Designing a minibinder against a bacterial dienelactone hydrolase domain-containing protein

A cysteine, set on a helix among acidic side chains, marks the site studied here on a bacterial dienelactone hydrolase domain-containing protein. A neighbouring loop adds mostly nonpolar residues. The structures and binding effects described below all come from computation, and none has been measured.

Target sequence: MNLVLITDIFGITSGLLEISKQLNAQIIDPYAGVEMHFNDEASAYAYFSENIGLDCYLEILSAKFESLNSATIAIGFSIGASVLWRYAAADTDGKLQRGYCFYGSQIRNYLQLVPNFPLQLILPKFEQHFSVAQLADDLAECKNLTIVKTGSLHGFMNRCSVNYDRQACQKQLQQLQAKYC

Starting binder, 63 residues: SRKRRKRRKKRELLMMLMEKLIKKMVKGGKKGSKRNRAELKRFVKKYIKLLEEDEEEEEEEDD

Co-folded model of the target and the binder:
């Protein structure tokens, strides 16, 4: 099974490279494979917003997915989960078997979309700028979607996040390994 | 078909150019980054327009 990680605004980090090795997964990032070494989330967010943006990242993702040659599992984090959500509604290729969207906060801006393959949306306990419970309610009847509520915070899978939770992260990774590796 | 393979090759080349422009922007200095950012934004707009044109052609062929 081909596994693909879709980065958050930090791009490729040493923590993500460890996850890539653990899952034997490829990485899609918005910075052409360059490790950016952002010092904090605010710096990463400003750079992503000013220079790339959600639409450009979606185009990058779409081109990479159109060149897939085998059955693929896609795993997106934060903004990467949001572009995966948007791509899933437009996917006609059939190579993507299932997707995992970890704390994709921008999904709230695209509630009318329906994924063309099974997606699991992993929601954090809390989001600062909107109700996670309301998001789950708005998507409750969405076809092809499974919603998993966690006790974790936004960014819990990312070592660069102040919300990183090693045990919760490893629990998620071990479940993915058992299923696909 | 030859037409579909030619369009796929064109899209692959355009993505390679996009990645080159992103890499140039990322590695550029402060003032060079502004120019490279503007160049990237113009290319992305053109890229999206070209993809929309290819999608319209594919739909017409399938109809």
């Amino acid at each position: 099974m081909n596994l693909v990680l879709i980065t958050d605004i930090f791009g490729i980090t040493s923590g993500l490279l460890e996850i890539s090795k653990q899952l034997n997964a490829q990485i899609i990032d918005p910075y052409a494979g360059v490790e950016m070494h952002f010092n904090d989330e605010a710096s990463a967010y400003a750079y992503f917003s000013e220079n790339i943006g959600l639409d450009c990242y979606l185009e990058i993702l779409s081109a990479k997915f159109e060149s897939l040659n085998s059955a693929t599992i896609a795993i997106g984090f934060s903004i990467g989960a949001s572009v995966l959500w948007r791509y899933a509604a437009a996917d006609t290729d059939g190579k993507l078997q299932r997707g995992y969207c970890f704390y994709g906060s921008q999904i709230r801006n695209y509630l009318q979309l329906v994924p063309n393959f099974p997606l699991q949306l992993i929601l954090p306990k809390f989001e600062q700028h909107f109700s996670v419970a309301q998001l789950a309610d708005d998507l409750a009847e969405c076809k092809n979607l499974t919603i998993v509520k966690t006790g974790s915070l936004h960014g819990f899978m990312n070592r660069c996040s102040v919300n990183y939770d090693r045990q919760a992260c490893q629990k998620q990774l071990q479940q993915l390994q058992a299923k696909y590796c | 078909s030859r037409k579909r393979r030619k369009r796929r090759k064109k899209r692959e080349l355009l993505m390679m150019l996009m990645e080159k422009l992103i890499k140039k922007m990322v590695k550029g200095g402060k003032k060079g980054s502004k120019r490279n950012r503007a160049e990237l934004k113009r290319f992305v707009k053109k890229y999206i327009k070209l993809l929309e044109e290819d999608e319209e052609e594919e739909e017409e062929e399938d109809d």

The binder meets the site with two helices. The first runs past the target's Glu66, Lys64, Ala63 and Ile60 and reaches the loop carrying Tyr31, Ala32, Val34 and Met36. The second lies along the target's Asn51, Cys56 and Glu59. Every change is made in the binder, and each trial is built on and compared with the current lead, the best design up to that point.

Trial 1. What happens on changing methionine 16 to glutamate in the first helix and isoleucine 48 to lysine in the second? Result: Computed binding is about the same, and neither change is kept. Position 16 has no lasting contact with the target in either form. Position 48 trades a contact with the target's Glu59 for a salt bridge to Asp55, with no net benefit from the pair.

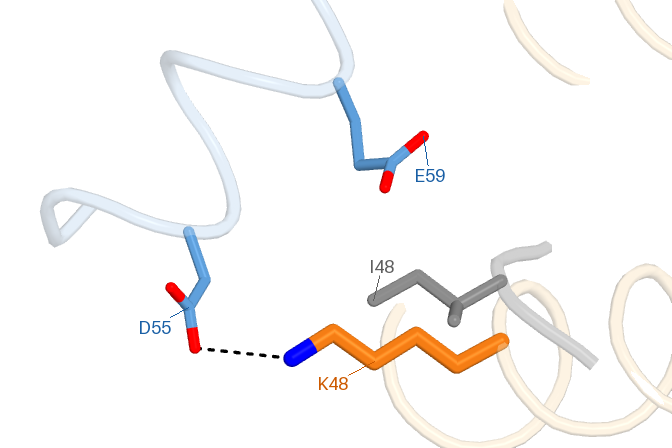
Isoleucine 48 to lysine, with the old side chain in gray, the new one in orange, and the target's Asp55 and Glu59 in blue. These views use one predicted model apiece and draw its polar contacts as dashes; the description keeps to bonds found in a majority of the models.

Trial 2. How does valine 26 to isoleucine, near the end of the first helix, fare? Result: Computed binding goes up, and this becomes the current lead. Valine rests against the target's Val34, Met36 and Tyr47. Isoleucine, one carbon larger, keeps Val34 and Met36 and meets Tyr31 instead of Tyr47, while the binder's Glu19 gains contact with the target's Ala32. The helix may sit a little more snugly against the loop.

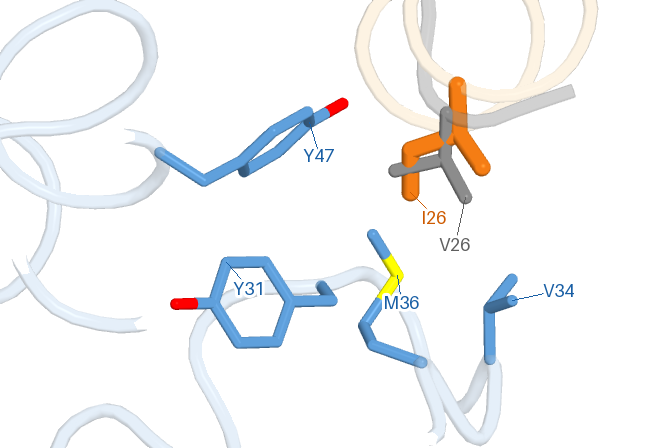
Valine 26 to isoleucine, with the target's Tyr31, Val34, Met36 and Tyr47.

Trial 3. Next door, what does methionine 25 to isoleucine do? Result: The variant is a far poorer predicted binder and is dropped. Methionine lies against the target's Asn51, but with isoleucine the binder cannot be placed reliably. A short, branched side chain may be unable to follow the path of the flexible methionine.

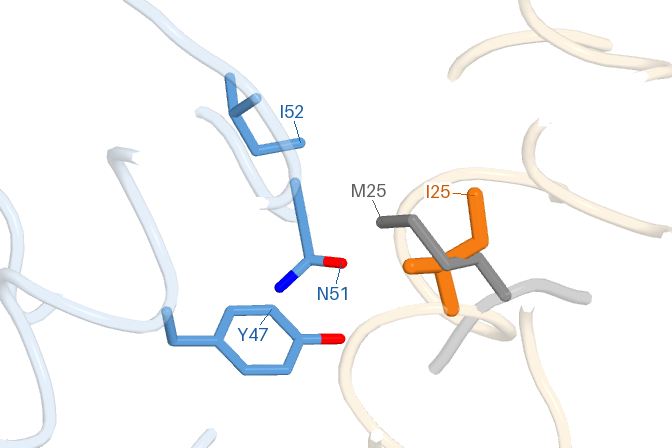
Methionine 25 to isoleucine, overlaid on the lead's pose, with the target's Tyr47, Asn51 and Ile52.

Trial 4. What follows from glutamate 19 to aspartate, midway along the first helix? Result: Computed binding goes down sharply, so glutamate stays. It touches the target's Ala32 and forms a salt bridge with Lys64, whereas the aspartate variant has no dependable binding arrangement. The charge is the same, which points to shorter reach or to aspartate's weaker preference for helices.

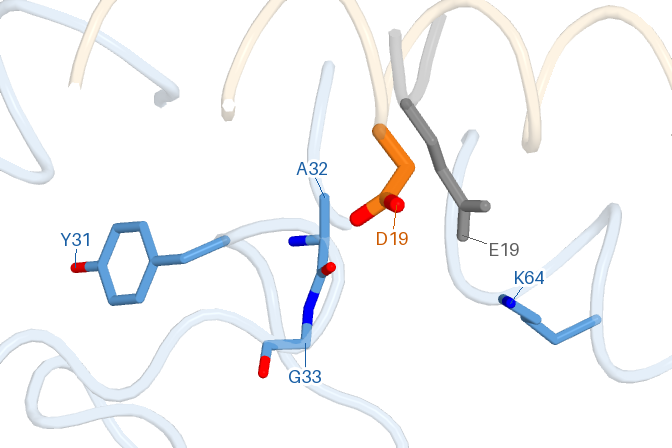
Glutamate 19 to aspartate, overlaid on the lead's pose, with the target's Tyr31, Ala32, Gly33 and Lys64.

Trial 5. What is the effect of leucine 51 to arginine in the second helix? Result: This is a far better predicted binder and takes over as the current lead. Leucine only grazes the target's Glu59, while the long, positive arginine forms a salt bridge with it, the likely source of the gain. The binder's Leu40 also meets the target's Cys56, although Arg11 loses close contact with the target's Ala63 and Glu66, and Glu19 with its Ala32.

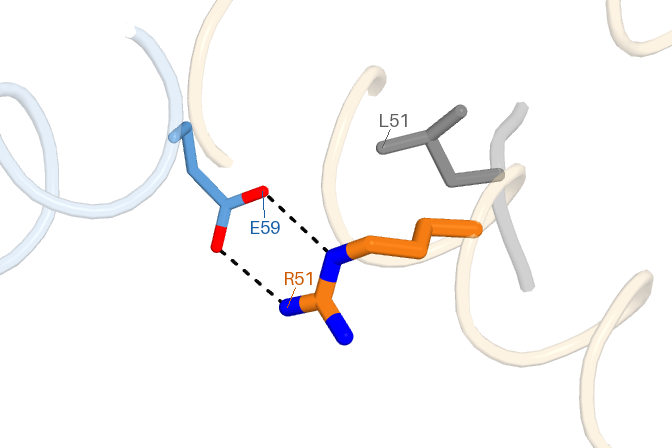
Leucine 51 to arginine, with the target's Glu59.

Trial 6. Does lysine 23 to arginine, in the first helix, make a difference? Result: Computed binding holds roughly level, and the lead keeps lysine. Both side chains lean on the target's Ala32. Arginine adds a hydrogen bond to that residue's backbone, which may be worth little if water can satisfy the same groups.

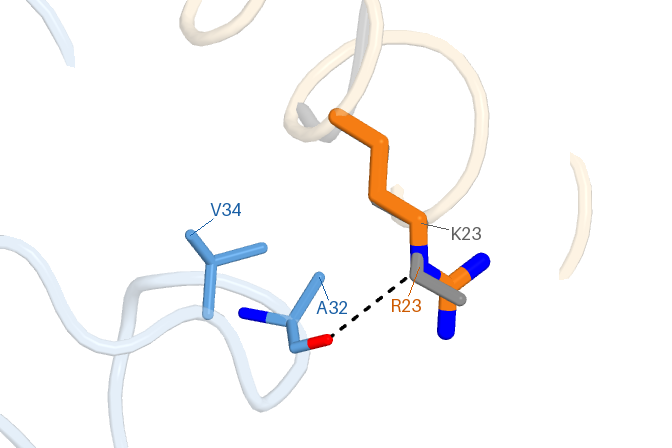
Lysine 23 to arginine, with the target's Ala32 and Val34.

Trial 7. What comes of glutamate 19 to histidine together with lysine 30 to glutamate, in the loop between the binder's helices? Result: Computed binding goes down steeply, and both changes are discarded. Histidine touches the target's Ala32 in place of glutamate's salt bridge to Lys64. Position 30 loses its contact with the target's Tyr47 as its charge reverses. Either change, or both, could be responsible.

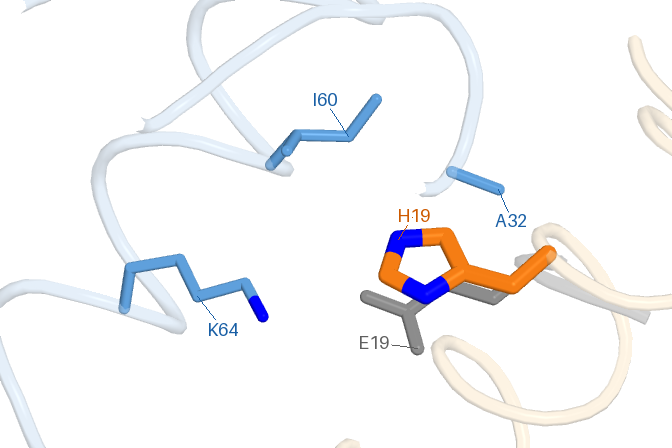
Glutamate 19 to histidine, with the target's Ala32, Ile60 and Lys64.

Trial 8. How does the design respond to valine 44 to alanine in the second helix? Result: It becomes a much poorer predicted binder, so valine remains. Valine sits against the target's Cys56, and alanine makes no lasting contact. Losing that nonpolar cover probably leaves a gap, and a new hydrogen bond from the binder's Arg37 to the backbone of the target's Glu50 does not compensate.

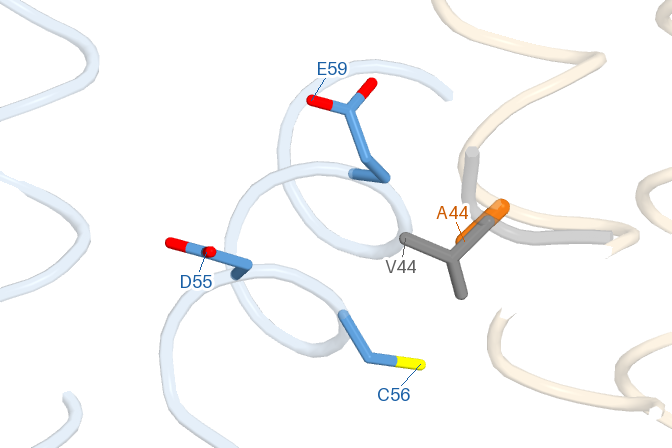
Valine 44 to alanine, with the target's Asp55, Cys56 and Glu59.

Trial 9. What about methionine 15 to glutamate in the first helix? Result: Computed binding goes down by a wide margin, and the change is set aside. Methionine covers the target's Ile60 and Ala63. Glutamate keeps Ala63 and forms a salt bridge with Lys64, but leaves Ile60. Despite added contacts from the binder's Arg37, Val44 and Tyr47, a charge seems a poor substitute for a greasy side chain here.

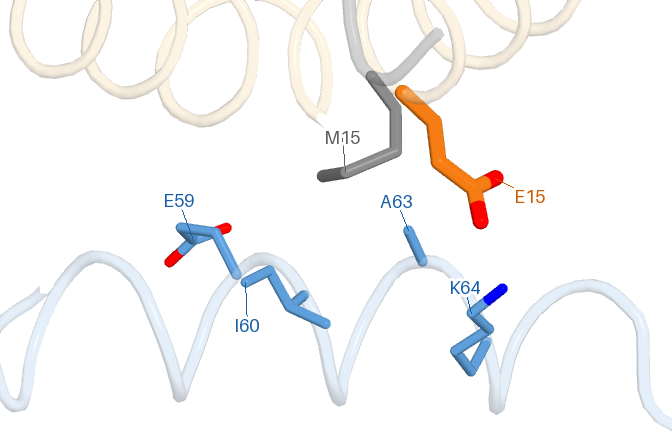
Methionine 15 to glutamate, with the target's Glu59, Ile60, Ala63 and Lys64.

Trial 10. What happens with glutamine replacing glutamate 19, and tyrosine 47 to histidine in the second helix? Result: The pair gives a better predicted binder, which becomes the current lead. Glutamine rests on the target's Ala32 and gives up the salt bridge to Lys64. Histidine keeps tyrosine's contact with the target's Glu59 and adds a hydrogen bond to it, while the binder's Val44 also reaches the target's Asp55. Both changes ease the pairing with an acidic surface in principle, but their shares cannot be separated.

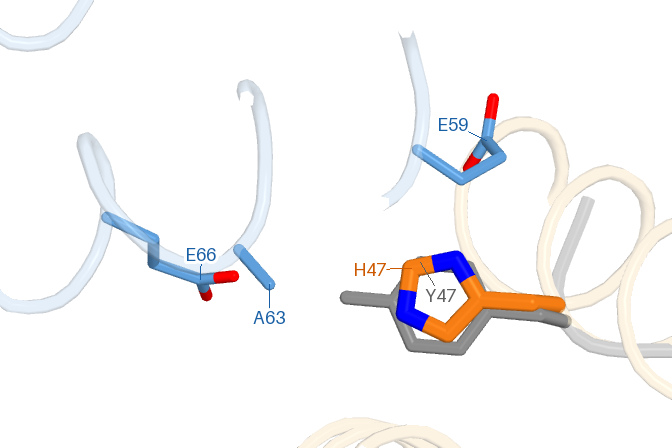
Tyrosine 47 to histidine, with the target's Glu59, Ala63 and Glu66.

Trial 11. What does arginine 8 to lysine do, early in the first helix? Result: Computed binding is essentially unchanged, and arginine is retained. In the current lead it only brushes the target's Glu66, and lysine holds no contact. This edge position seems to contribute little.

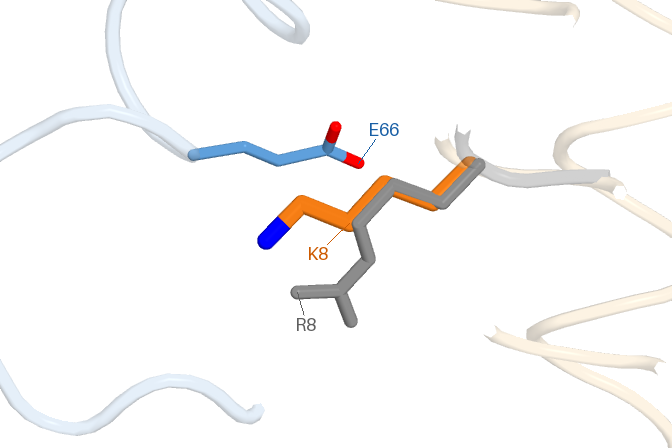
Arginine 8 to lysine, with the target's Glu66.

Trial 12. How does methionine 15 to arginine fare alongside arginine 37 to glutamate in the second helix? Result: Computed binding goes down heavily, and neither is adopted. The binder takes a different pose. Position 15 leaves the target's Glu59, Ile60 and Ala63 for Asn51, while position 37 leaves Asn51 and just skims Lys64. This fits the idea that position 15 suits a nonpolar residue, though the charge reversal at 37 may matter too.

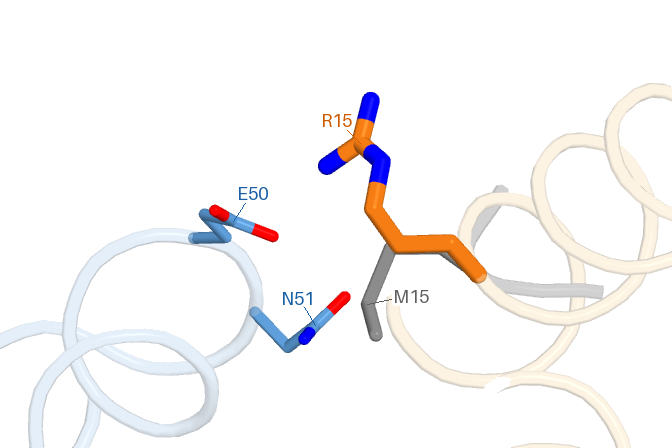
Methionine 15 to arginine, with the earlier binder overlaid on the variant's pose and the target's Glu50 and Asn51.

Trial 13. What follows from glutamine 19 to asparagine plus leucine 40 to methionine in the second helix? Result: The variant is a far poorer predicted binder, and the lead stands. The binder shifts, taking position 19 from the target's Ala32 to Asn51 and position 40 from Cys56 to Val34. The binder's Met15, Met25 and Ile26 lose their contacts with the target's Glu59, Asn51 and Tyr31, respectively. Asparagine is short like aspartate, but the change at 40 could equally be the cause.

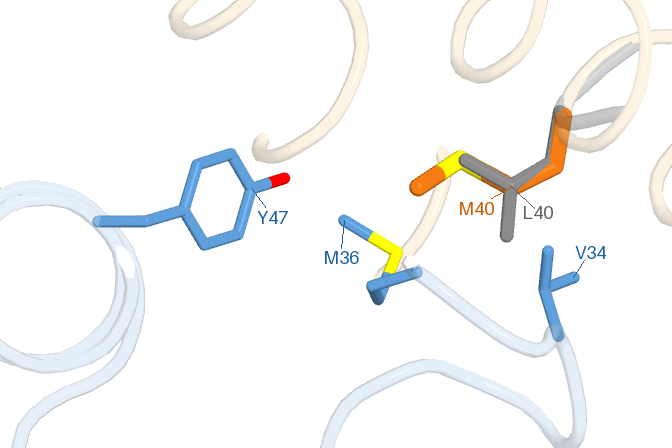
Leucine 40 to methionine, with the earlier binder overlaid on the variant's pose and the target's Val34, Met36 and Tyr47.

Trial 14. What is the effect of arginine 37 to glutamine with arginine 51 to glutamate? Result: Computed binding goes down a long way, so both arginines stay. In the lead, Arg37 lies against the target's Asn51 and Arg51 pairs with its Glu59. The variant yields no trustworthy pose. Repulsion between the new glutamate and the target's Glu59 is plausible, though neither change is tested alone.

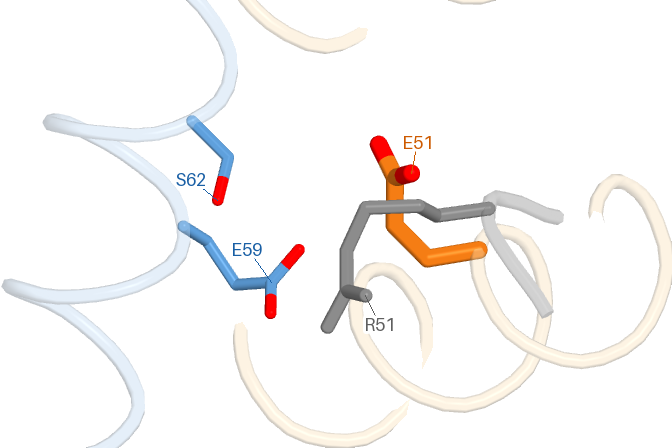
Arginine 51 to glutamate, overlaid on the lead's pose, with the target's Glu59 and Ser62.

Trial 15. How does glutamine 19 to leucine turn out? Result: It makes a much poorer predicted binder and is not kept. Glutamine lies against the target's Ala32, whereas the leucine variant's placement is uncertain. Taken with the other variants at 19, this suggests a preference for a long, slender side chain with a polar tip.

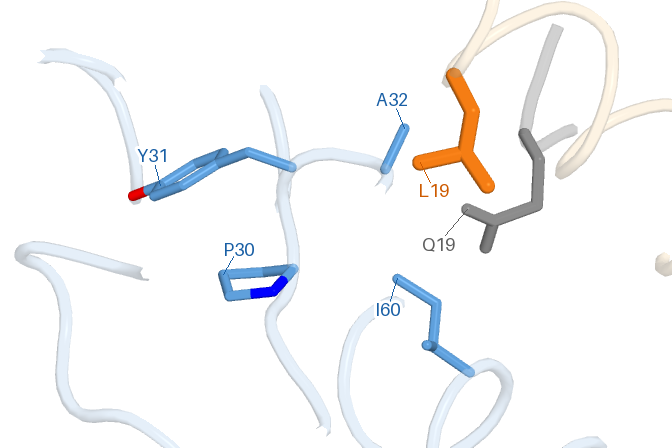
Glutamine 19 to leucine, with the target's Pro30, Tyr31, Ala32 and Ile60.

Trial 16. What comes of isoleucine 26 to alanine? Result: Computed binding stays about where it was, and isoleucine is carried on. Alanine still touches the target's Val34 and Met36 but loses Tyr31. The binder's Lys27 picks up the target's Val34, and Gln19 leaves its Ala32. The contacts do not explain why alanine matches isoleucine when valine fell short of it, although the lead has changed since that comparison.

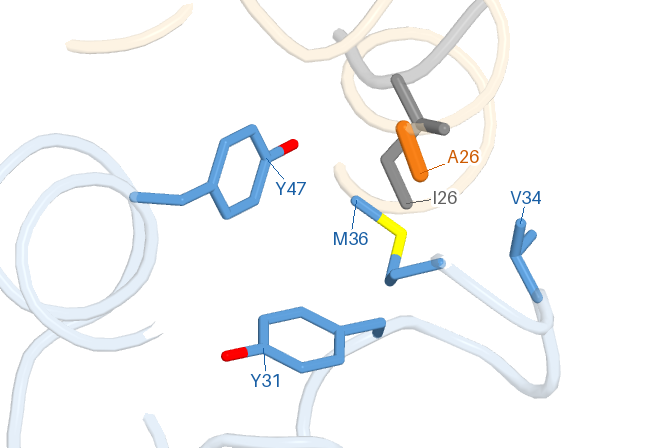
Isoleucine 26 to alanine, with the target's Tyr31, Val34, Met36 and Tyr47.

Trial 17. What happens when arginine 8 to lysine is combined with lysine 20 to glutamate, also in the first helix? Result: The variant is a comparable predicted binder, and the lead is unchanged. Position 8 again loses its faint contact with the target's Glu66. Neither residue at 20 engages the target consistently, which probably explains why a reversed charge is tolerated.

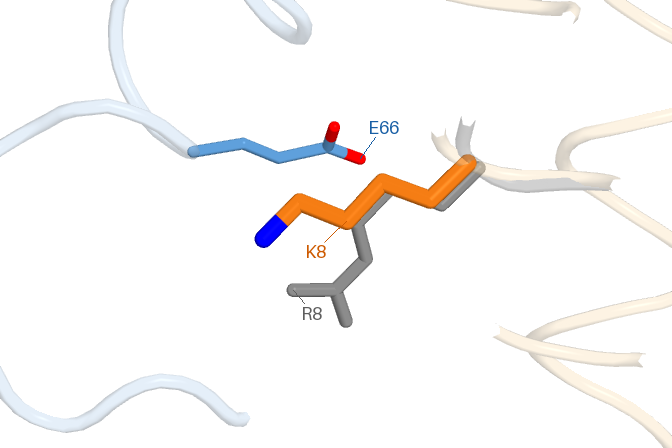
Arginine 8 to lysine, with the target's Glu66.

Trial 18. What does lysine 23 to tyrosine do? Result: Computed binding hardly moves, and lysine stays. The tyrosine rests on the target's Val34 instead of Ala32, and the binder's Gln19 also loses Ala32. Since lysine, arginine and tyrosine all serve, this position appears permissive.

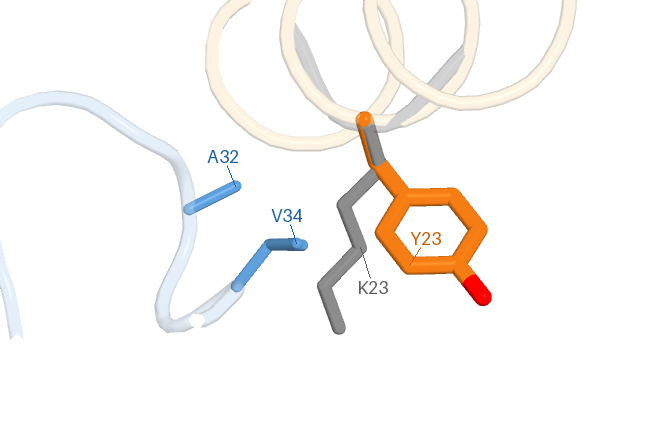
Lysine 23 to tyrosine, with the target's Ala32 and Val34.

The best design overall is the lead from trial 10. It combines valine 26 to isoleucine, leucine 51 to arginine, glutamate 19 to glutamine and tyrosine 47 to histidine. It is a far better predicted binder than the start, and its interface is modelled with confidence.

Final sequence: SRKRRKRRKKRELLMMLMQKLIKKMIKGGKKGSKRNRAELKRFVKKHIKLREEDEEEEEEEDD

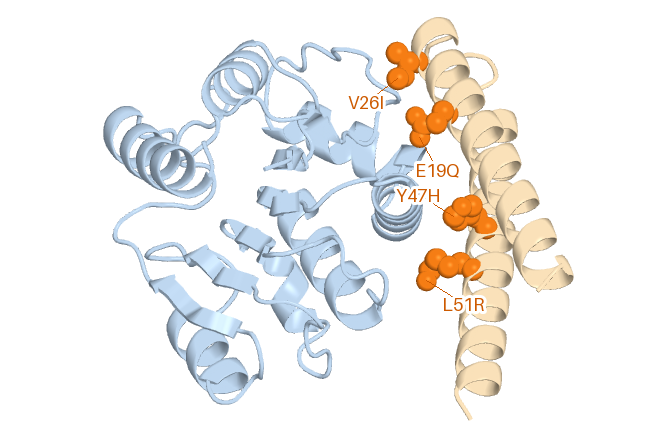
The whole final complex, with the target in pale blue, the binder in pale orange, and side chains that differ from the start as orange spheres.

For this target, the predictions favor polar partners for its Glu59: above all arginine at binder position 51, joined by histidine at 47, which arrived together with glutamine at 19. They favor nonpolar cover nearby, with Val44 over the target's Cys56 and Met15 over its Ile60 and Ala63. The binder's Leu40 also meets that cysteine, and its Met25 lies beside the target's Asn51. Against the target's loop, they favor glutamine or glutamate at binder position 19 and nonpolar contact from Ile22 and Ile26, although alanine also serves at 26. Binder positions 8, 20 and 23 tolerate the changes tried.

The predictions argue against a charge at binder position 15, aspartate or leucine at 19, isoleucine at 25 and alanine at 44. Glutamate at 51, facing the target's Glu59, is also suspect. An added salt bridge or hydrogen bond does not guarantee better computed binding, especially when it costs nonpolar contact.